Substitutions in a minibinder against a Peribacillus AsnC family regulator

The starting design is a 64-residue minibinder that sits along the edge of a β-strand in its target, an AsnC family transcriptional regulator from Peribacillus.

Target: MKSSEKELFDDIDYRILECIQSVNNISNTQIAEIVNLSAPAVHTRLKKIASQGIIDKQVAILNQQRLGFDLLCYVYMSTDIHREEELRILEDQLINIDEILECHSLTGEFDYLMKIVVRDRRELAQFIRKLNKMKVTRIQTNLSLREVKSTTALPIKGEF

Starting design: MYSLTLSTEQRDGKYVARLEYRIDGKRRYIEISFDGDDFDDLADLAEDIFREFREADRRRRRRR

Here is the predicted structure of the unmutated complex.
């Protein structure tokens, strides 16, 4: 999609996007009340938005601590793998590790940054052992002391 | 500031594990061989220090 497609969305479209990224399980009727449209009009706009691939996914976000995942860790990893084929194998292995919530290839000192969740120190140790079997040269783990901010909301209020 | 890092690094074909932390401005560290039961003890110590930092952080916030 081209960048000029911003002109295809009006202020009401952006207000609808803000509602759906900010309000848990919001209905078309509730959106309609907020943006001063009928529910059928909201439905039509939502179909347009969805057809353009603007909404990546709609999932519930679960409470990590209440489900017993006591440790949130940020893991930096380096490897001496240079061959693209071997690197792809490494990344496929990472994709299949359920404790990893995010994995980013970095442009800095470390090659990857991972956000992981585990229940306790035993699971953390098991995870680190699993990574070290993958031809990694260095792993650095920091534990999240306190979550100061966590949001999936994009800053689109300036568009309307 | 609370500093606590658990790391592993490959040296001469073997892995070394390191726990580094800072208490009262003093940096301390423990290095061990990654292979064996000593890493579990290092992970235990890391969690103990983390829990102390978390409680201290909670107390500081209560005063504010």
């Amino acid at each position: 999609m081209k960048s000029s497609e911003k002109e295809l969305f009006d202020d009401i479209d952006y207000r609808i996007l803000e509602c759906i990224q900010s309000v848990n399980n919001i209905s078309n009727t509730q959106i309609a009340e907020i943006v001063n449209l009928s529910a059928p009009a909201v439905h039509t706009r939502l179909k347009k938005i969805a057809s353009q691939g603007i909404i990546d996914k709609q999932v519930a976000i679960l409470n990590q601590q209440r489900l017993g995942f006591d440790l949130l860790c940020y893991v930096y990893m380096s490897t001496d793998i240079h061959r693209e084929e071997e690197l792809r194998i490494l990344e496929d292995q990472l994709i299949n590790i359920d404790e990893i919530l995010e994995c980013h290839s970095l442009t800095g000192e470390f090659d990857y940054l991972m956000k992981i969740v585990v229940r306790d120190r035993r699971e953390l140790a098991q995870f680190i052992r699993k990574l070290n079997k993958m031809k990694v040269t260095r792993i650095q783990t920091n534990l999240s002391l306190r979550e100061v901010k966590s949001t999936t909301a994009l800053p689109i209020k300036g568009e309307f | 500031m609370y500093s606590l890092t658990l790391s592993t690094e490959q040296r001469d074909g073997k892995y070394v594990a390191r726990l580094e932390y800072r208490i009262d401005g003093k940096r301390r560290y423990i290095e061990i061989s990654f292979d064996g039961d000593d890493f579990d003890d290092l992970a235990d110590l890391a969690e103990d220090i983390f829990r102390e930092f978390r409680e201290a952080d909670r107390r500081r916030r209560r005063r504010r």

The binder's first strand pairs with the target's backbone from Thr137 to Asn142. Binder Phe34 and Phe39 rest on the target helix bearing Ile128, and binder Phe50 lies against target Leu71 and Leu143 to Leu145. The binder's helix also forms salt bridges with target Asp70, Arg121, Arg129 and Arg146.

All structures and binding effects here are computed from modelled interfaces, not measured. Each design alters the parent, the best design up to that point, and is compared with it. Substitutions always refer to the binder.

What is the binding verdict on L4E/D48K? Unfavorable: much weaker binding is predicted, with no reliable pose. In the parent, Leu4 hydrogen-bonds through its backbone to target Asn142, and Asp48 has no lasting target contact. Glutamate may suit the strand less well than leucine, but these contacts do not explain the loss.

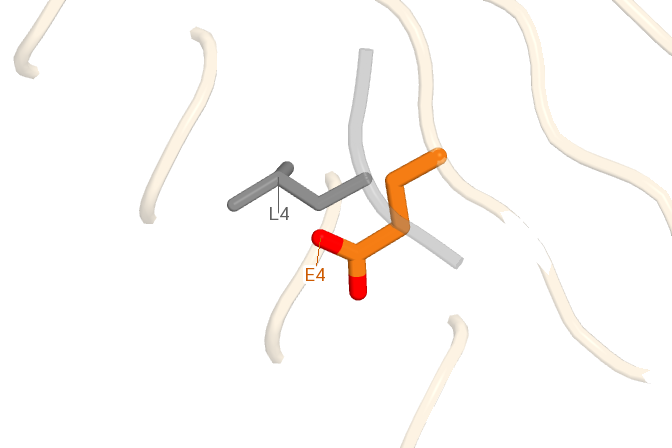
L4E, with no target residue near enough to draw; in close-ups, old side chains are gray, new ones orange and target residues blue. Only one of the repeated predictions is pictured each time, with dashes for its possible hydrogen bonds; a bond that most other predictions lack is treated as absent in the text.

Does D40A/R54H leave binding intact? No, it is predicted to impair binding severely, and the pose becomes uncertain. Asp40 pairs with target Arg129 in the parent, and Arg54 with target Asp70. Alanine is uncharged and histidine mostly so, making the loss of both salt bridges a plausible cause.

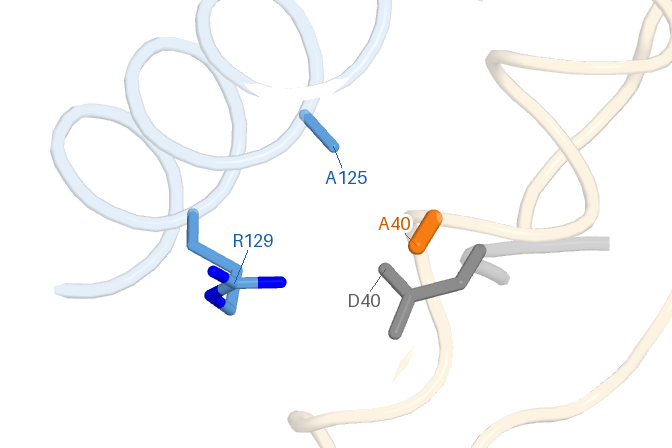
D40A beside target Ala125 and Arg129.

How would you describe the impact of D38A/F53M? Negative, by prediction. Position 38 makes no persistent target contact either way, and Met53 packs against target Leu145, which Phe53 only grazes. However, binder Tyr2 loses Leu145 and binder Arg51 loses its salt bridge to target Asp70, which may outweigh the new packing.

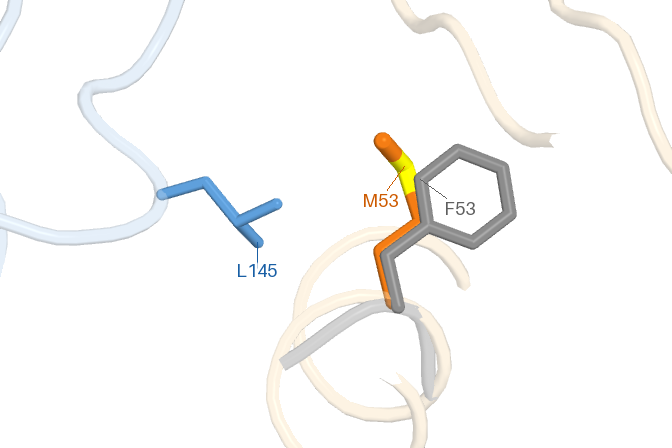
F53M beside target Leu145.

Does the binder bind better with L6H/T8F? No, it is expected to bind far worse, and no dependable pose emerges. The parent's Leu6 and Thr8 pair with the backbone of target Thr141 and Ile139, while also packing on Ile128 and hydrogen-bonding to Asn132, respectively. Polar histidine probably suits Ile128 poorly, and bulky phenylalanine lacks threonine's hydroxyl.

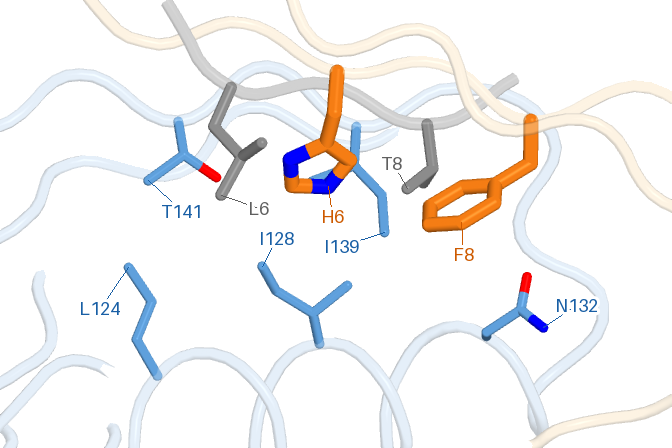
L6H/T8F among target Leu124, Ile128, Asn132, Ile139 and Thr141.

What is the verdict on Q10R/R51Y? Favorable: stronger predicted binding. Arg10 keeps glutamine's backbone pairing with target Thr137, packs against that residue and reaches target Asp80 to form a salt bridge. Tyr51 gives up a salt bridge to target Asp70 and only brushes it and Leu71, but binder Glu47 no longer sits near the like-charged Asp70. Either substitution could be responsible, and both pass into the new parent.

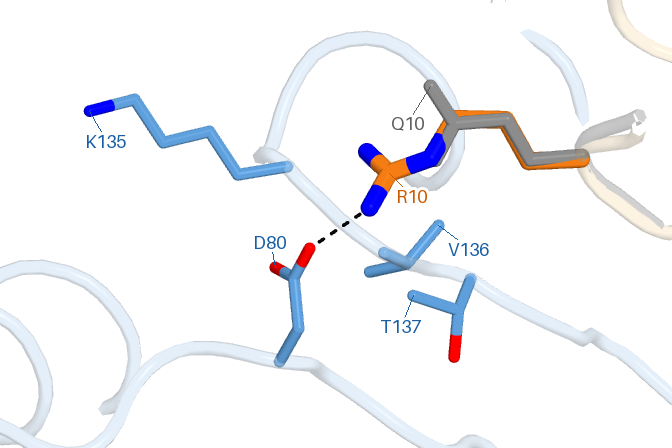
Q10R with target Asp80, Lys135, Val136 and Thr137.

Is binding preserved with D40N/A43Y? No, the model has it weakened. Tyr43 packs against target Leu124, Ala125 and Ile128, far more than alanine manages. Yet neutral Asn40 loses the salt bridge to target Arg129, and binder Leu6 loses Ile128. The added ring may displace existing packing instead of adding to it.

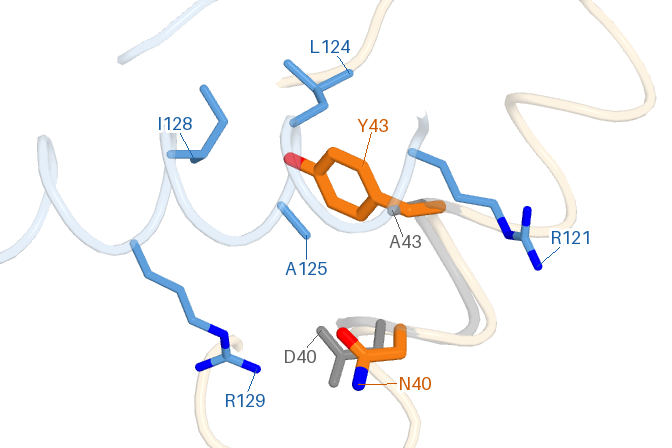
D40N/A43Y with target Arg121, Leu124, Ala125, Ile128 and Arg129.

What impact does F39L/A43Q have? A strongly negative one, most likely, with no convincing pose. The parent's Phe39 covers target Ala125 and Ile128, and Ala43 lightly touches Arg121 and Ala125. Leucine may cover this nonpolar patch less fully, while glutamine puts a larger, polar group beside it.

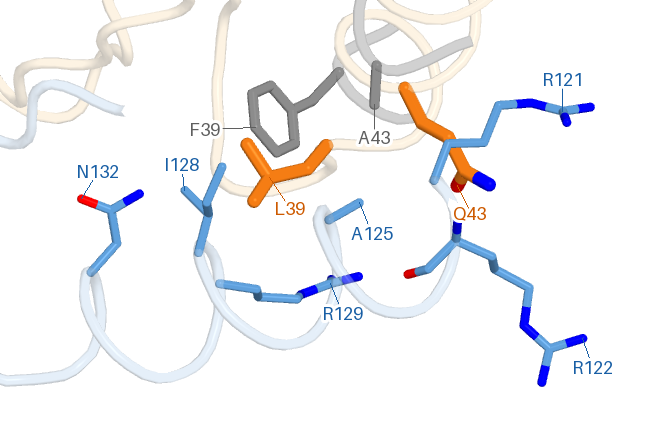
F39L/A43Q near target Arg121, Ala125, Ile128 and Arg129.

Does E9K/F39Q give better binding? No, the prediction is far worse, and the binder's placement is unresolved. Glu9 lies against target Arg138 in the parent, so lysine could bring repulsion. Glutamine also replaces the ring on target Ala125 and Ile128 with a polar amide. Either could do the damage.

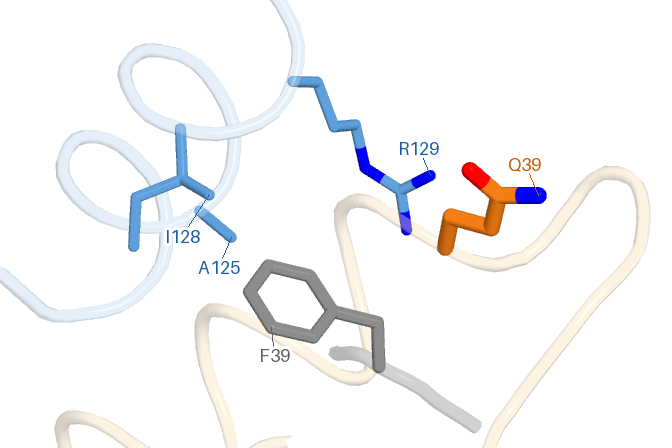
F39Q laid onto the parent's pose, beside target Ala125, Ile128 and Arg129.

What is the verdict on Y2V/E47P? Unfavorable: computed binding is much weaker, without a trustworthy pose. The parent's Tyr2 packs against target Leu145, while Glu47 holds target Arg121 by a salt bridge, packing and a hydrogen bond to its backbone. Valine has less reach than tyrosine, and proline removes the charge and probably distorts the binder's helix.

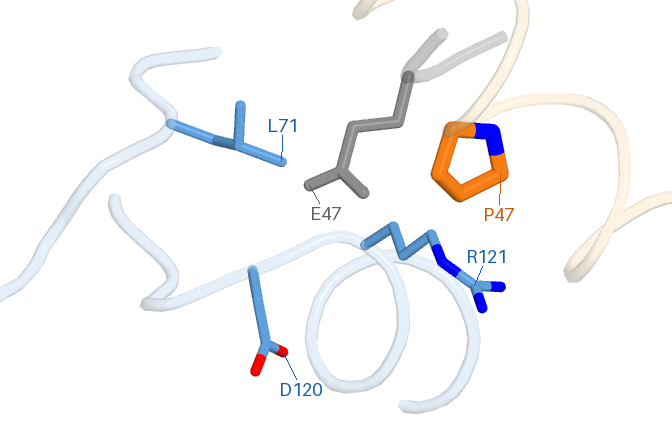
E47P near target Leu71, Asp120 and Arg121.

Does R10Y/F39Q leave binding intact? No, a severe loss is predicted, with no settled pose. Tyrosine cannot reproduce Arg10's salt bridge to target Asp80, and glutamine again removes the ring from target Ala125 and Ile128. Two large losses sharing F39Q cast suspicion on it, though neither isolates it.

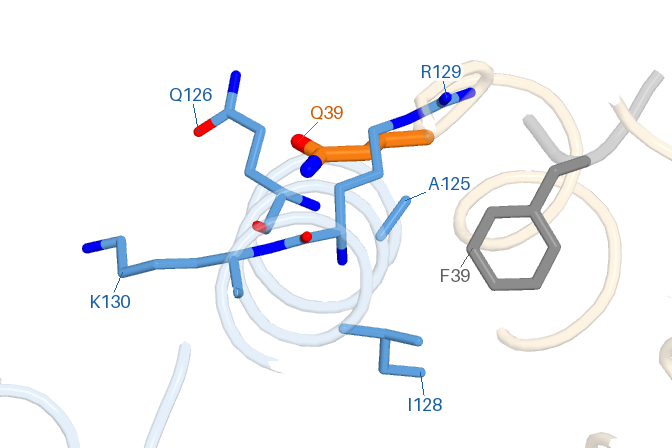
F39Q laid onto the parent's pose, near target Ala125, Ile128 and Arg129.

How would you describe the impact of E9Y/Y51E? Very negative, most likely, and the model cannot place the binder with confidence. Tyrosine removes Glu9's negative charge from beside target Arg138. Glutamate at 51, where the parent's tyrosine skims target Asp70 and Leu71, could set one acid against another.

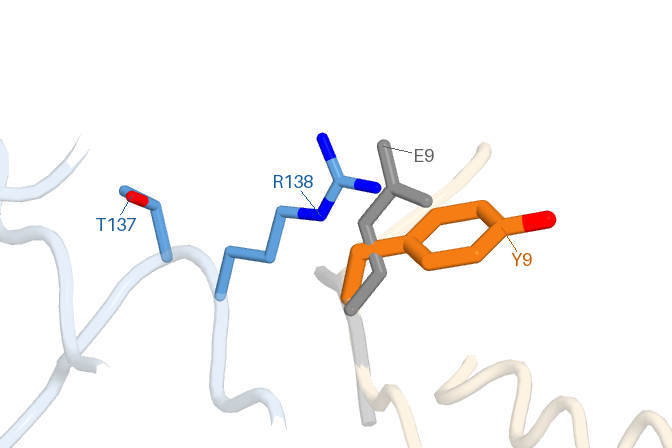
E9Y beside target Thr137 and Arg138.

Does the binder bind better with L4V/Y15V? No, worse, according to the model. Val4 loses leucine's backbone hydrogen bond to target Asn142. Val15 scarcely reaches target Asn132, whereas Tyr15 packs against it and hydrogen-bonds to its backbone and that of Val136. Binder Arg10 trades its Asp80 salt bridge for a hydrogen bond to Val136's backbone. Valine may be too short at one or both sites.

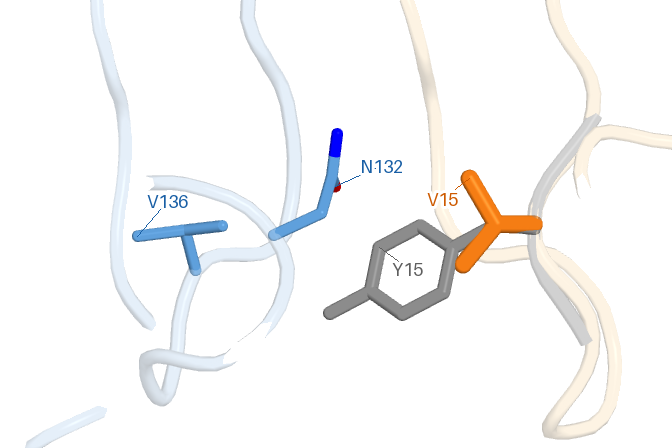
Y15V beside target Asn132 and Val136.

What is the verdict on F53M/R54K? Indifferent: no real change is predicted, and the parent stays. Met53, like phenylalanine, only grazes target Leu145. Lys54 packs against Leu145, where this parent's Arg54 makes glancing contact with it, Gln65 and Asp70. Binder Tyr2 loses Leu145, so one contact seems to replace another.

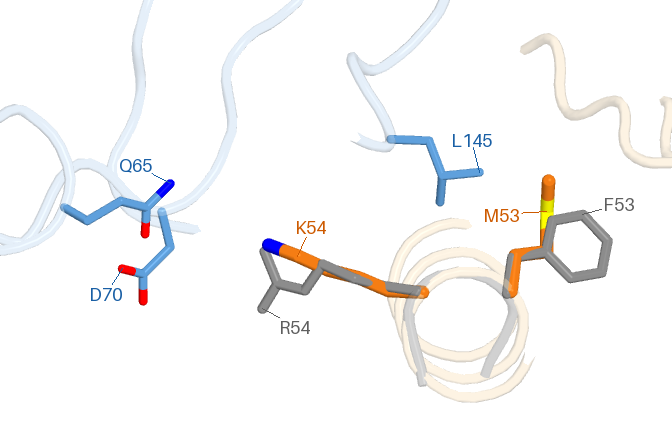
F53M/R54K with target Gln65, Asp70 and Leu145.

Does binding hold up with F39L/E47D? No, it is computed to fall sharply, leaving no clear pose. Both substitutions keep the side chain's general character but reduce its size. Leucine offers target Ala125 and Ile128 less surface, and aspartate may be too short to reproduce Glu47's hold on target Arg121.

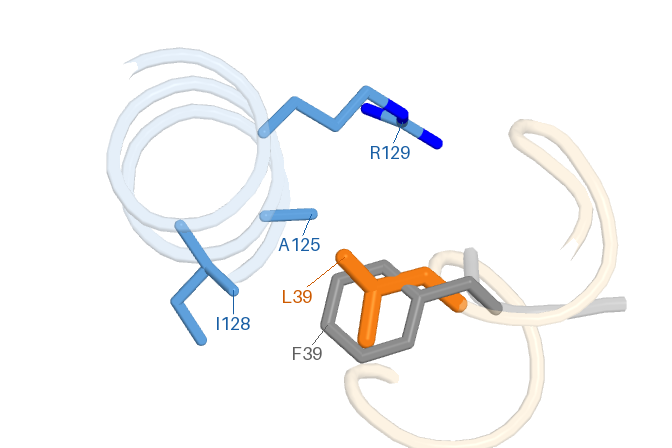
F39L beside target Ala125, Ile128 and Arg129.

What is the impact of F53W/R54K? Negative, most likely. Lys54 again packs against target Leu145, and Trp53, despite its size, touches it as lightly as phenylalanine does. Because F53M/R54K is neutral on the same parent, the predicted loss points to tryptophan, although the contacts do not show why.

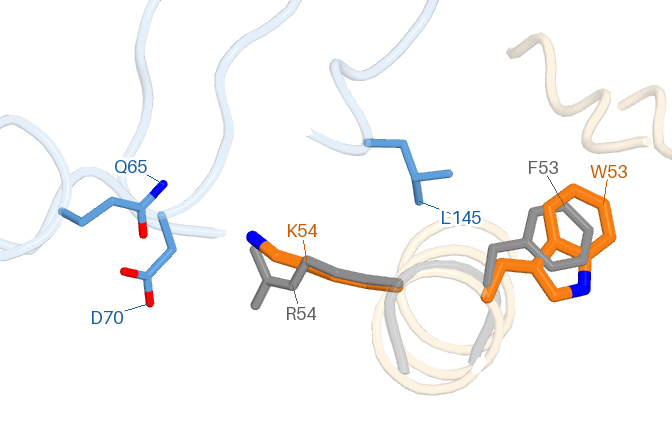
F53W/R54K with target Gln65, Asp70 and Leu145.

Does the binder bind better with S7T/Y15I? Yes, better binding is predicted. Thr7 only brushes target Arg138 to Gln140, where serine packs against Gln140, though threonine generally favors a strand. Ile15 loses tyrosine's hydrogen bonds but, unlike valine, still packs against target Asn132. Binder Arg10 leaves Asp80 and takes over the hydrogen bonds to the backbone of Asn132 and Val136. Binder Arg60 also no longer sits near the like-charged target Arg146. These shifts may explain the gain, and both substitutions carry forward.

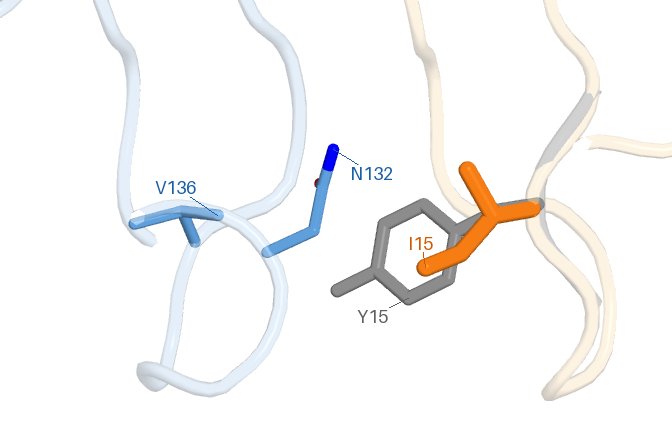
Y15I beside target Asn132 and Val136.

What is the verdict on M1G/D44A? Favorable: the model expects stronger binding. Position 1 has no lasting target contact before or after. Ala44 still packs against target Arg121 but loses aspartate's salt bridge. The contacts do not explain the gain, though alanine's preference for helices may help while Glu47 continues to pair with Arg121. This design becomes the parent.

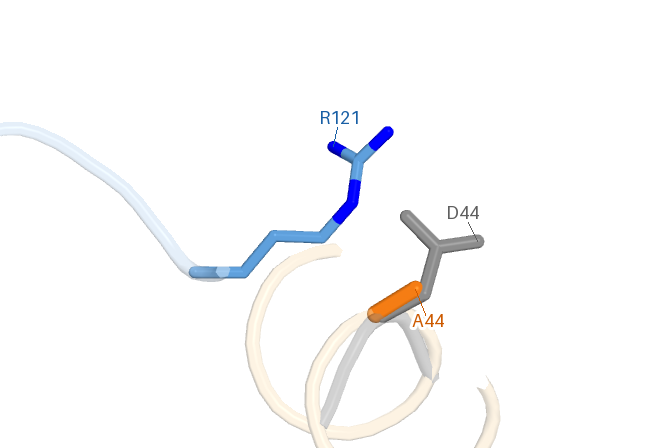
D44A beside target Arg121.

Does T5Y/F39Y leave binding intact? No, it is predicted to impair it. Tyr39 retains packing on target Ala125 and Ile128. Tyr5 packs against target Asn142 but loses threonine's hydrogen bond to it and its contact with Gln140. Binder Leu4 also loses its backbone bond to Asn142, and Leu6 its contact with Ile128. This suggests a loosened strand, though either tyrosine could be the cause.

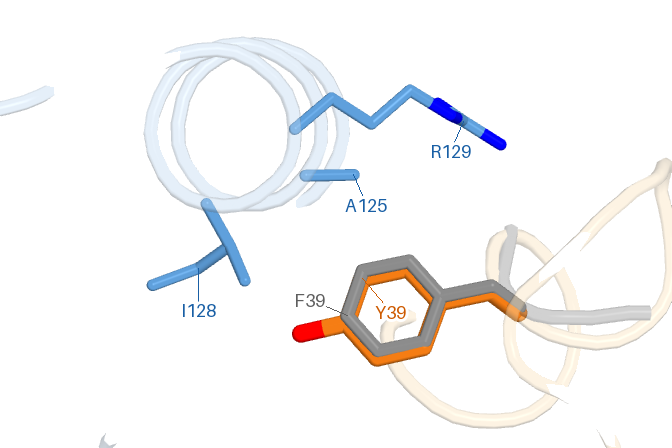
F39Y beside target Ala125, Ile128 and Arg129.

The best design overall carries M1G/S7T/Q10R/Y15I/D44A/R51Y. It is predicted to bind far better than the starting design, with a confidently modelled interface.

Final design: GYSLTLTTERRDGKIVARLEYRIDGKRRYIEISFDGDDFDDLAALAEDIFYEFREADRRRRRRR

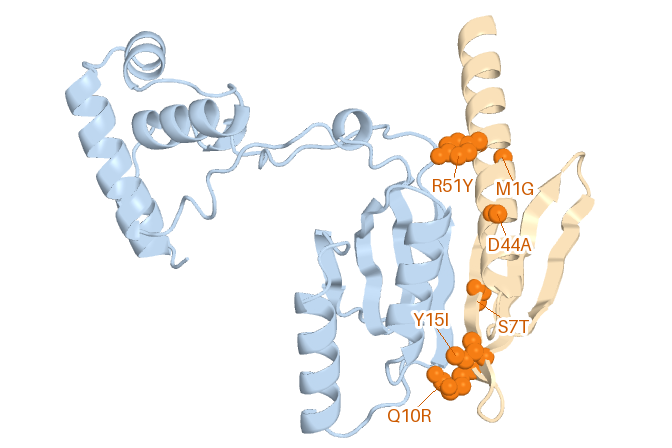
The final complex, with the target pale blue, the binder pale orange and side chains that differ from the start as orange spheres.

Because the substitutions come in pairs, the lessons about single positions are inferences. The predictions favor a binder strand paired with target Thr137 to Asn142, with leucines at binder positions 4 and 6 and threonines at 5 and 8. At its end, they favor Arg10 hydrogen-bonding to the target's backbone, with Ile15 packed against Asn132.

The target's nonpolar patches are covered by binder Phe34 and Phe39 around Ile128, and by Phe50 around Leu71 and Leu143 to Leu145. Phe34 and Phe50 are never varied, but every design replacing Phe39 fares worse, and less severely when an aromatic ring remains. The target's arginines are best met by acids: binder Glu9 at Arg138, Asp40 at Arg129, Glu47 at Arg121 and the untested Asp57 at Arg146. Not every salt bridge is needed, since improved designs give up those of Arg10, Asp44 and Arg51.

The predictions argue against small or polar side chains at 39, bulk at 43, proline or a shorter acid at 47, an acid at 51 near target Asp70, tryptophan at 53, and anything that loosens the paired strand.